Side-chain swaps in a nanobody designed against Cas2

The target is the CRISPR-associated endoribonuclease Cas2 from an unclassified Cenarchaeum: MRNRYIVCYDVADPKRLHKTYKKMNGYGDPVQYSVFQCELSDMELLYMQDDLNGILNLQEDRVLIVNTGPSGNDISKHISTIGAPLKSRGDSAIII

The starting nanobody is: QVQLQESGGGLVQPGGSLRLSCAASGSIFSIRAIGWYRQAPGKQREQVATILKTGSTYYADSVKGRFTISRDNAKNTVYLQMNSLKPEDTAVYYCNATSGEGPRPTSESWGQGTQVTVSS

This is the structural model for those sequences.
């Protein structure tokens, strides 16, 4: 089973920030700066957390991981946006 | 190339315990995760428990609280302690090792499997 996650990070060091961005592109798609949407199984989530622990300074950096439920769920009623539209993913709109 | 050798399977009565071992050898430096899968007759193989190089663990809901995965780094061996065994736990248990960064492993190795049978 795969869930959809919103992943937000706040990384103090520019070099670690760049590494975090590159790593996150392997797991999901950027929604805006330092915010990703990911569709992950439980094992993929564990791998992502493991990878991030290897990059981050756990005293200075933080990552918020929000589980929005199964990937098939429609959560659009819980999402509002202001300004430019969120990025498109391939031929599908990003649900979040 | 990683080789995996399982041991510790057998016949046990309901409520009993077994400890499975998975010894890894070969190109073990790149192993990221070692874990256990099981396959009952006529069913798809399912993940049971996994331990990462960092020590993080995963358990399937059906085994949480009953099974414990652990690792002895000096022996390159992963253990699955199985307590409170039920007939539903009857399956061939396979050790699996994966390598690589990110969500897509670069390689995957399987053991030969060890039979666990829970029956009165």
């Amino acid at each position: 089973m795969r869930n959809r996650y919103i992943v937000c990070y706040d990384v103090a060091d520019p070099k670690r920030l760049h590494k975090t961005y590159k790593k996150m592109n392997g797991y999901g798609d950027p929604v805006q700066y330092s915010v990703f949407q990911c569709e992950l199984s439980d094992m993929e989530l564990l791998y992502m957390q493991d990878d991030l622990n290897g990059i981050l300074n756990l005293q200075e950096d933080r990552v918020l991981i929000v589980n929005t439920g199964p990937s098939g769920n429609d959560i659009s009623k819980h999402i509002s946006t202001i300004g430019a539209p969120l990025k498109s993913r391939g031929d599908s709109a990003i649900i979040i | 190339q990683v080789q995996l050798q399982e041991s510790g399977g057998g016949l046990v009565q309901p409520g009993g315990s077994l400890r499975l071992s998975c010894a890894a050898s070969g190109s073990i430096f790149s192993i990221r995760a070692i874990g256990w899968y099981r396959q009952a007759p006529g069913k798809q193989r399912e993940q049971v428990a996994t331990i990462l190089k960092t020590g993080s663990t995963y358990y399937a809901d059906s085994v949480k609280g009953r099974f414990t995965i652990s690792r002895d780094n000096a022996k390159n061996t992963v253990y699955l302690q199985m307590n409170s065994l039920k007939p539903e736990d009857t399956a061939v248990y396979y050790c699996n090792a994966t390598s690589g960064e990110g969500p897509r492993p670069t390689s995957e190795s399987w053991g030969q499997g060890t039979q666990v049978t829970v029956s009165s």

The site is a mostly helical surface where the target's Tyr27, Met43, Leu46 and Tyr47 lie among the charged Lys23, Glu44, Asp50 and Asp51. Numbering runs sequentially along each chain and follows no antibody scheme. None of these binders has been made or tested; all structures and binding effects are predictions. Each variant carries one swap in the nanobody and is compared with the reference, the best design up to that point.

Gly102, in the nanobody's CDR3 loop, only grazes the target's Tyr27, Tyr47 and Asp51. What happens when G102I puts a branched hydrocarbon there? The variant is predicted to bind worse. It has no dependable modelled position on the target, so no new contacts can be read. Glycine allows backbone angles that other residues resist, and the loop may need them.

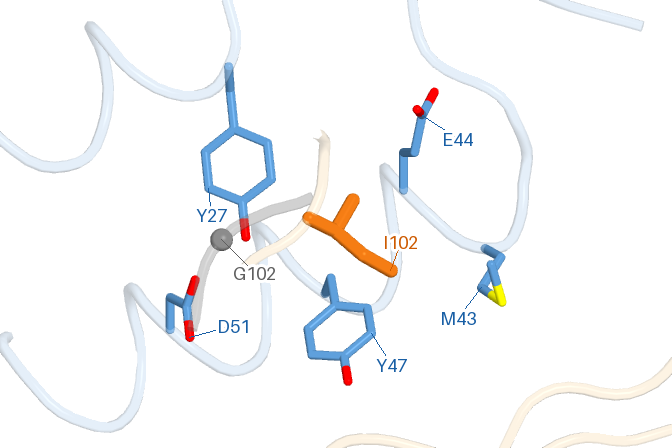
G102I near the target's Tyr27, Tyr47 and Asp51, with the old side chain gray, the new one orange and target residues blue, as in all close-ups. Throughout, dashed lines are the polar contacts of just the one model drawn; the text goes by what most predictions agree on, which may be fewer bonds.

Arg32, in CDR1, lies against the target's Tyr47, hydrogen-bonds to its backbone and forms salt bridges with Asp50 and Asp51. How does R32W fare? It scores far below the reference, and its placement becomes uncertain. A bulky, neutral ring probably cannot replace a flexible positive side chain beside these aspartates.

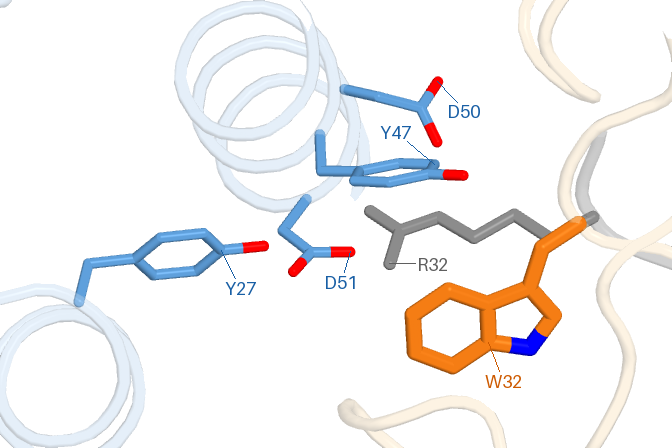
R32W with the target's Tyr47, Asp50 and Asp51.

G102F offers an aromatic ring in place of the glycine that skims the target's Tyr27, Tyr47 and Asp51. What does the ring do? The variant is a poorer predicted binder, with no reliable docking. Having tyrosines nearby does not seem to make up for losing glycine's small size or flexibility.

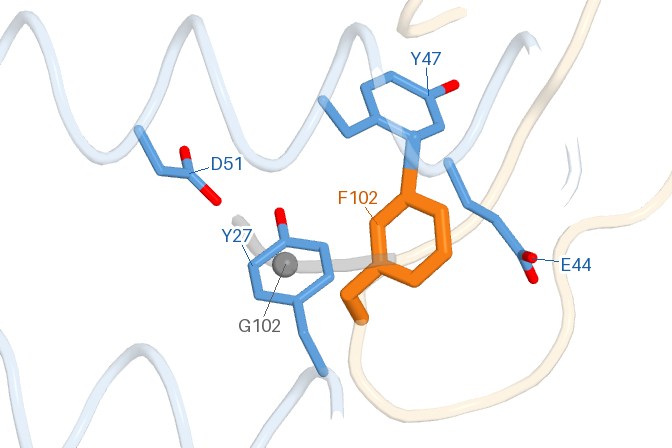
G102F with the target's Tyr27, Tyr47 and Asp51.

R32K exchanges the arginine that engages the target's Tyr47, Asp50 and Asp51 for another positive residue. How do they compare? They score about the same, and the reference stays. Lys32 keeps only the salt bridge to Asp51. Elsewhere, the backbone of the nanobody's Lys53 and Thr54 gains hydrogen bonds to Asp50 and its Arg104 meets the target's Glu44, while its Thr50 leaves the target's Met43. Retaining a long, positive side chain appears sufficient, perhaps helped by these adjustments.

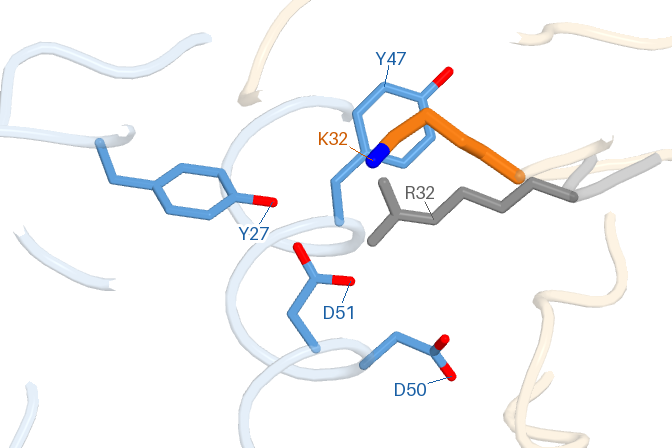
R32K with the target's Tyr47, Asp50 and Asp51.

Leu52, in CDR2, rests against the target's Leu46, Tyr47 and Asp50. What follows from the smaller, more polar L52T? Predicted binding is essentially unchanged, and the swap is not kept. Thr52 loses Tyr47 but still touches Leu46 and Asp50, and hydrogen-bonds to the latter. The nanobody's Thr54 backbone also bonds to Asp50, and its Ser56 to the target's Asn53. The polar gains plausibly offset the lost packing.

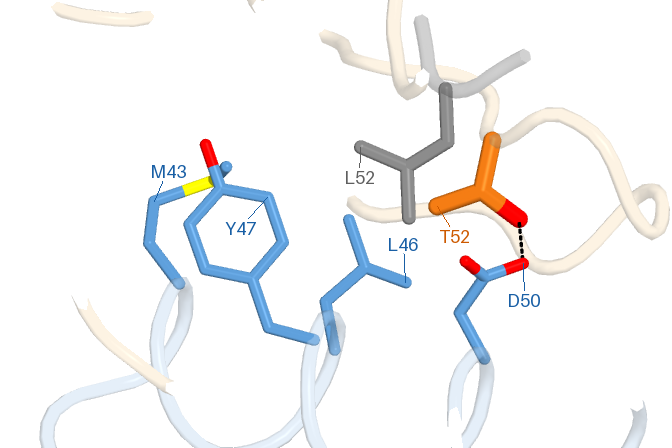
L52T with the target's Leu46, Tyr47 and Asp50.

How does R32N, a short neutral amide, compare with the arginine that reaches the target's Tyr47, Asp50 and Asp51? It is far inferior by the score, and the modelled complex is unreliable. Together with the tryptophan and lysine results, this suggests that position 32 needs positive charge and reach in this arrangement, and that hydrogen-bonding ability alone is insufficient.

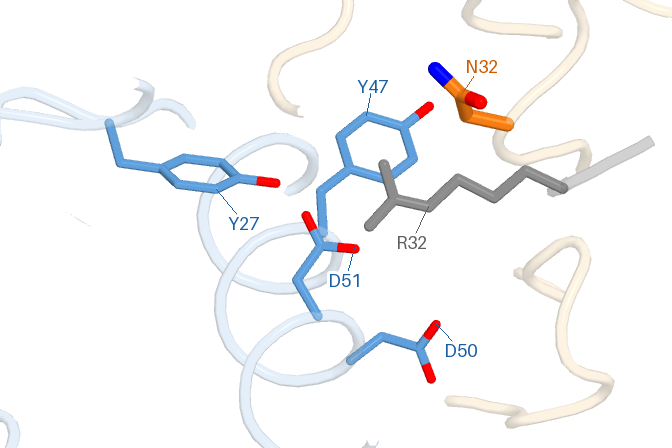
R32N with the target's Tyr47, Asp50 and Asp51.

Pro105, in CDR3, makes no consistent contact with the target. What does P105I change? The variant is a better predicted binder and becomes the reference. Ile105 settles against the target's Met43 and Tyr47, and the nanobody's Ser56 gains a hydrogen bond to the target's Asp50. The likely benefit is that a previously idle position now covers nonpolar surface.

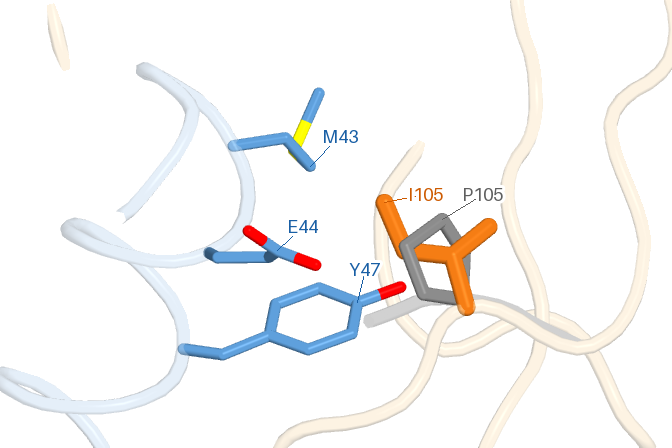
P105I with the target's Met43, Glu44 and Tyr47.

L52R places a positive charge where leucine touches the target's Leu46, Tyr47 and Asp50. What is the result? The variant is predicted to bind far worse, and cannot be placed with confidence. Although an aspartate is close, arginine may be too long and too strongly hydrated for a spot that suits leucine or threonine.

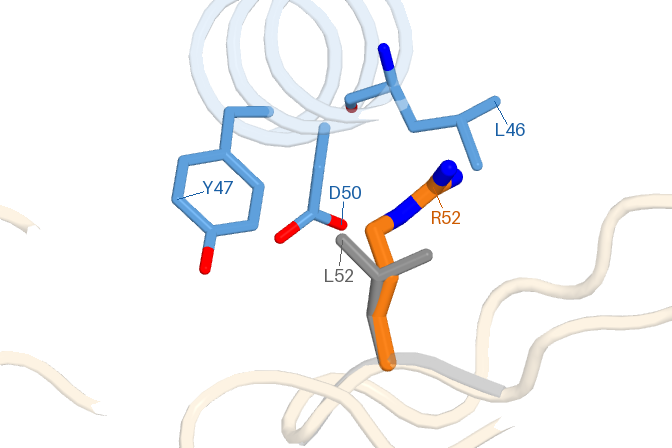
L52R with the target's Leu46, Tyr47 and Asp50.

The nanobody's Ile105 lies against the target's Met43 and Tyr47. How does I105L, which only moves the side chain's branch point, compare? It scores far below the reference and has no trustworthy docked structure. Branching next to the backbone may restrain the loop, as proline's ring can, in a way leucine does not. The contacts themselves do not explain so large a drop.

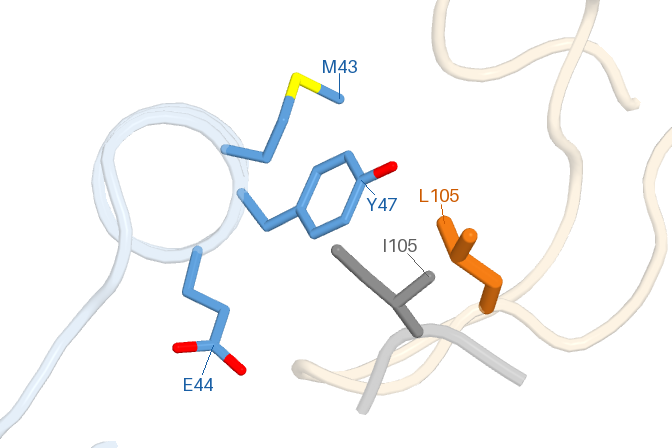
I105L with the target's Met43, Glu44 and Tyr47.

In the current reference, CDR3's Pro103 sits against the target's Gly26 and Tyr27. What comes of P103I? The variant is superior by the score and is carried forward, with Ile105, as the reference. Ile103 touches Tyr27 and Glu44, and its backbone hydrogen-bonds to that of Gly26. Proline lacks a backbone NH, so supplying one may be part of the gain. The nanobody also shifts: its Glu101 regains a salt bridge to the target's Lys23 that the starting design had, and its Thr54 backbone bonds to the target's Asp50. Its Arg32 loses the bond to the Tyr47 backbone and the salt bridges to Asp50 and Asp51, so these appear dispensable in the new arrangement.

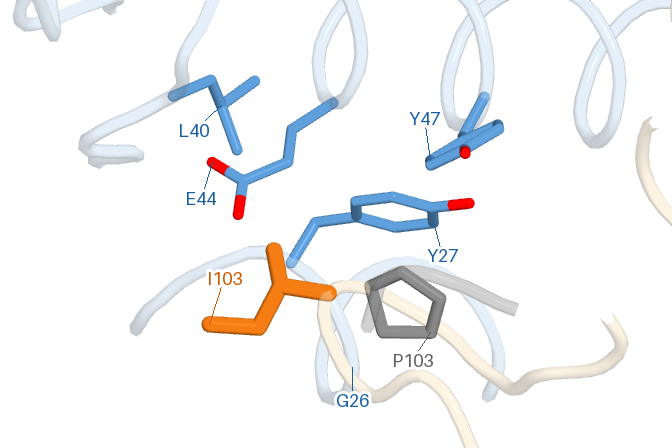
P103I with the target's Gly26, Tyr27 and Glu44.

Gly55, in CDR2, just brushes the target's Asp50. What is the effect of G55L? The variant scores level with the reference and is set aside. Leu55 makes the same marginal contact, so its side chain probably points into solvent.

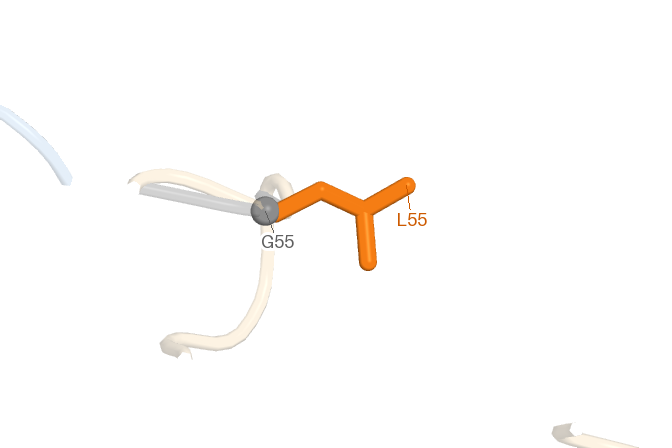
G55L, with no target residue close enough to be drawn.

In the shifted complex, the nanobody's Gly102 is in faint contact with the target's Gly26, Tyr27 and Tyr47. How does G102L do in this setting? It is a far poorer predicted binder, with no well-defined position on the target. As with isoleucine and phenylalanine, either crowding or a strained loop could be responsible.

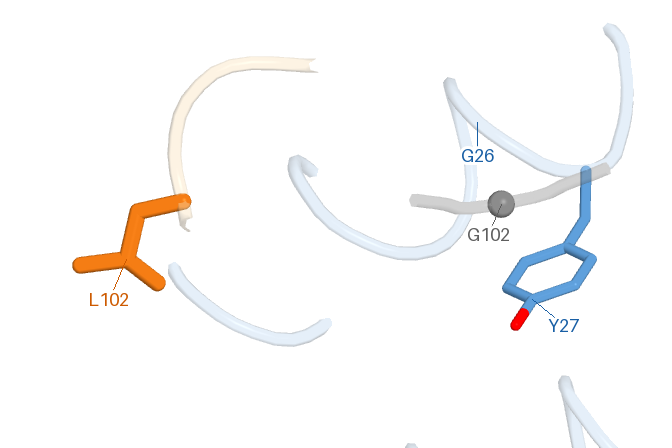
G102L with the target's Gly26 and Tyr27.

L52H sets a polar ring where leucine meets the target's Leu46, Tyr47 and Asp50. Where does this variant land? It falls far below the reference in score, and its docking is uncertain. Since threonine is tolerated while arginine and histidine are not, the size and shape of the side chain seem to matter more than polarity alone.

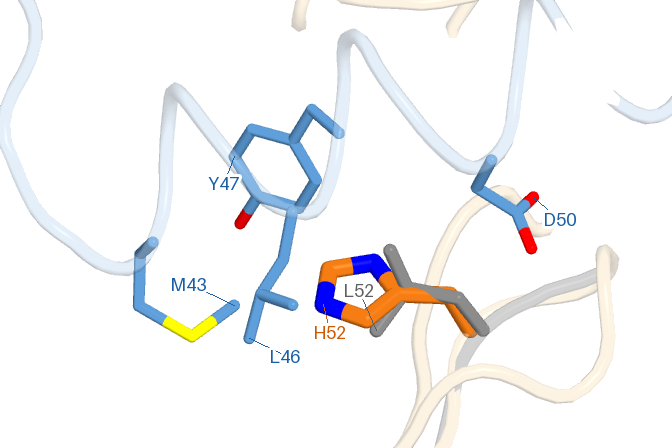
L52H with the target's Leu46, Tyr47 and Asp50.

G102A adds just a methyl group to the glycine lying lightly against the target's Gly26, Tyr27 and Tyr47. What does so small a swap do? The variant is predicted to bind far worse, again without a credible placement. When even alanine is costly, the likeliest explanation is a backbone turn or tight gap that suits only glycine.

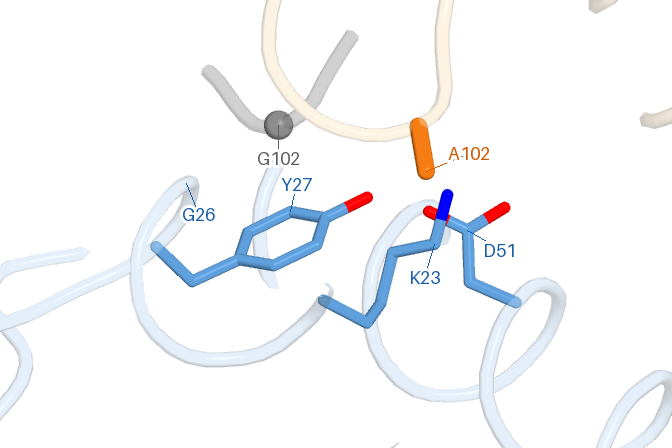
G102A with the target's Gly26 and Tyr27.

Ala33, in CDR1, touches the target's Tyr47. What does the hydroxyl of A33S contribute? The variant is about equal by the score, so alanine stays. Ser33 keeps the contact and adds a hydrogen bond to Tyr47, but the nanobody's Thr54 backbone loses its bond to the target's Asp50. The gain and loss may cancel.

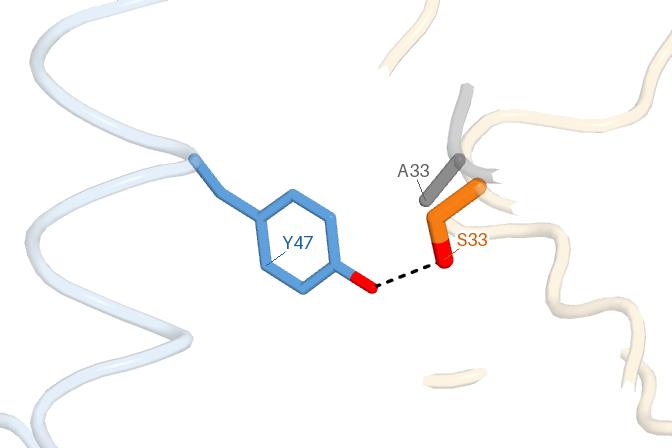
A33S with the target's Tyr47.

G55T puts a branched, polar residue in place of the glycine at the fringe of the target's Asp50. How does it compare? Predicted binding hardly moves, and the reference stands. Thr55, like leucine, only skims Asp50, which fits an exposed position whose side chain matters little.

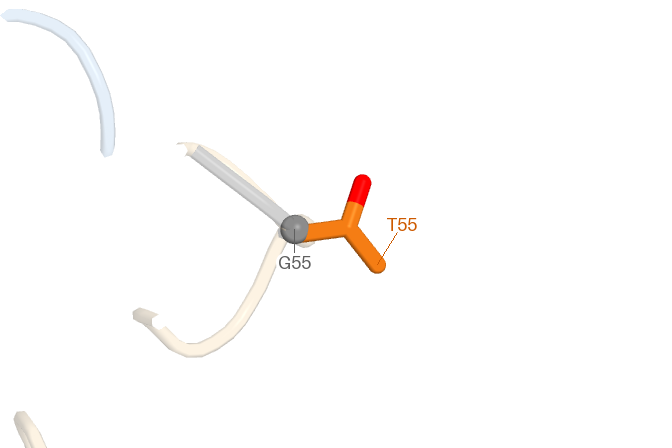
G55T, with no target residue close enough to be drawn.

Thr54, in CDR2, touches the target's Asp50 and hydrogen-bonds to it through both side chain and backbone. What happens with T54Y? The variant scores above the reference and replaces it. Tyr54 gives up the side-chain bond but keeps the backbone one, and its ring spreads over the target's Asp50, Asp51 and Gly54. The backbone of the nanobody's Gly55 and Ser56 now also bonds to Asp50, and Ser56 reaches the target's Leu46. A glycine in a helix leaves an open patch that can suit a flat ring, and this broader contact may help seat CDR2 around the aspartate.

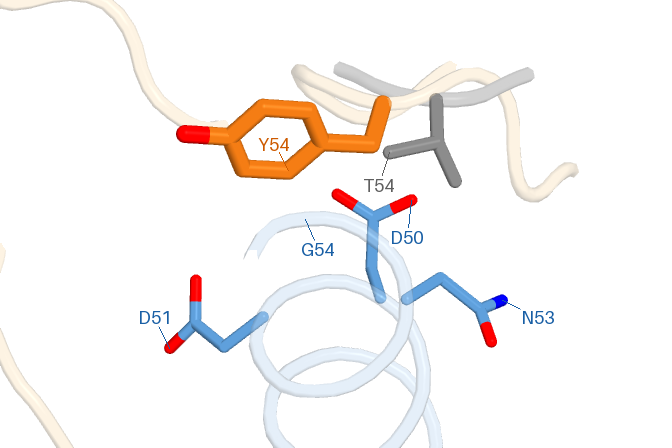
T54Y with the target's Asp50, Asp51, Asn53 and Gly54.

The best design overall is P105I+P103I+T54Y, which is predicted to bind far better than the start and has a confidently modelled interface. Its sequence is: QVQLQESGGGLVQPGGSLRLSCAASGSIFSIRAIGWYRQAPGKQREQVATILKYGSTYYADSVKGRFTISRDNAKNTVYLQMNSLKPEDTAVYYCNATSGEGIRITSESWGQGTQVTVSS

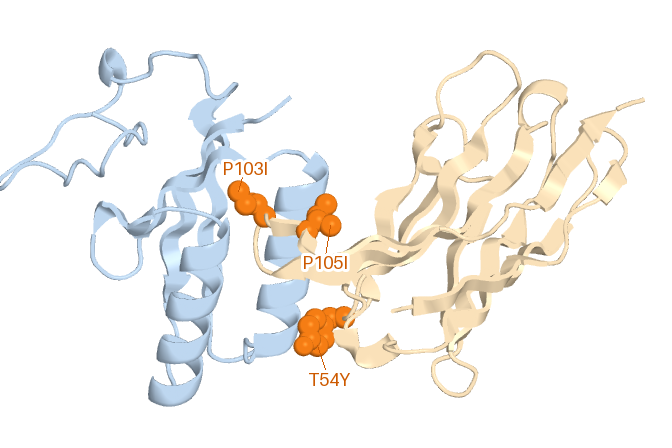
The final complex, with the target pale blue, the nanobody pale orange and the side chains that differ from the start as orange spheres.

The predictions favor a binder whose CDR2 wraps the target's Asp50, with backbone hydrogen bonds from positions 53 to 56 and a side-chain bond from Ser56. They favor tyrosine at 54 to cover the neighboring helix surface, and a compact residue at 52, leucine or threonine, against the target's Leu46. The nanobody's Tyr58 covers the target's Met43, while positions 33 and 55 accept the swaps tried with little effect.

In CDR3, they favor isoleucine at 103, pairing its backbone with the target's Gly26 and touching Tyr27 and Glu44, with the nanobody's Glu101 nearby to meet the target's Lys23. Isoleucine is also preferred at 105, although it is not among the final design's contacts and may partly act by shaping the loop. At 32, arginine or lysine is favored, with the caveat that this position was varied only before the shift and the final Arg32 simply rests on the target's Tyr47. The swaps to avoid, by these predictions, are any replacement of Gly102, arginine or histidine at 52, leucine at 105, and tryptophan or asparagine at 32.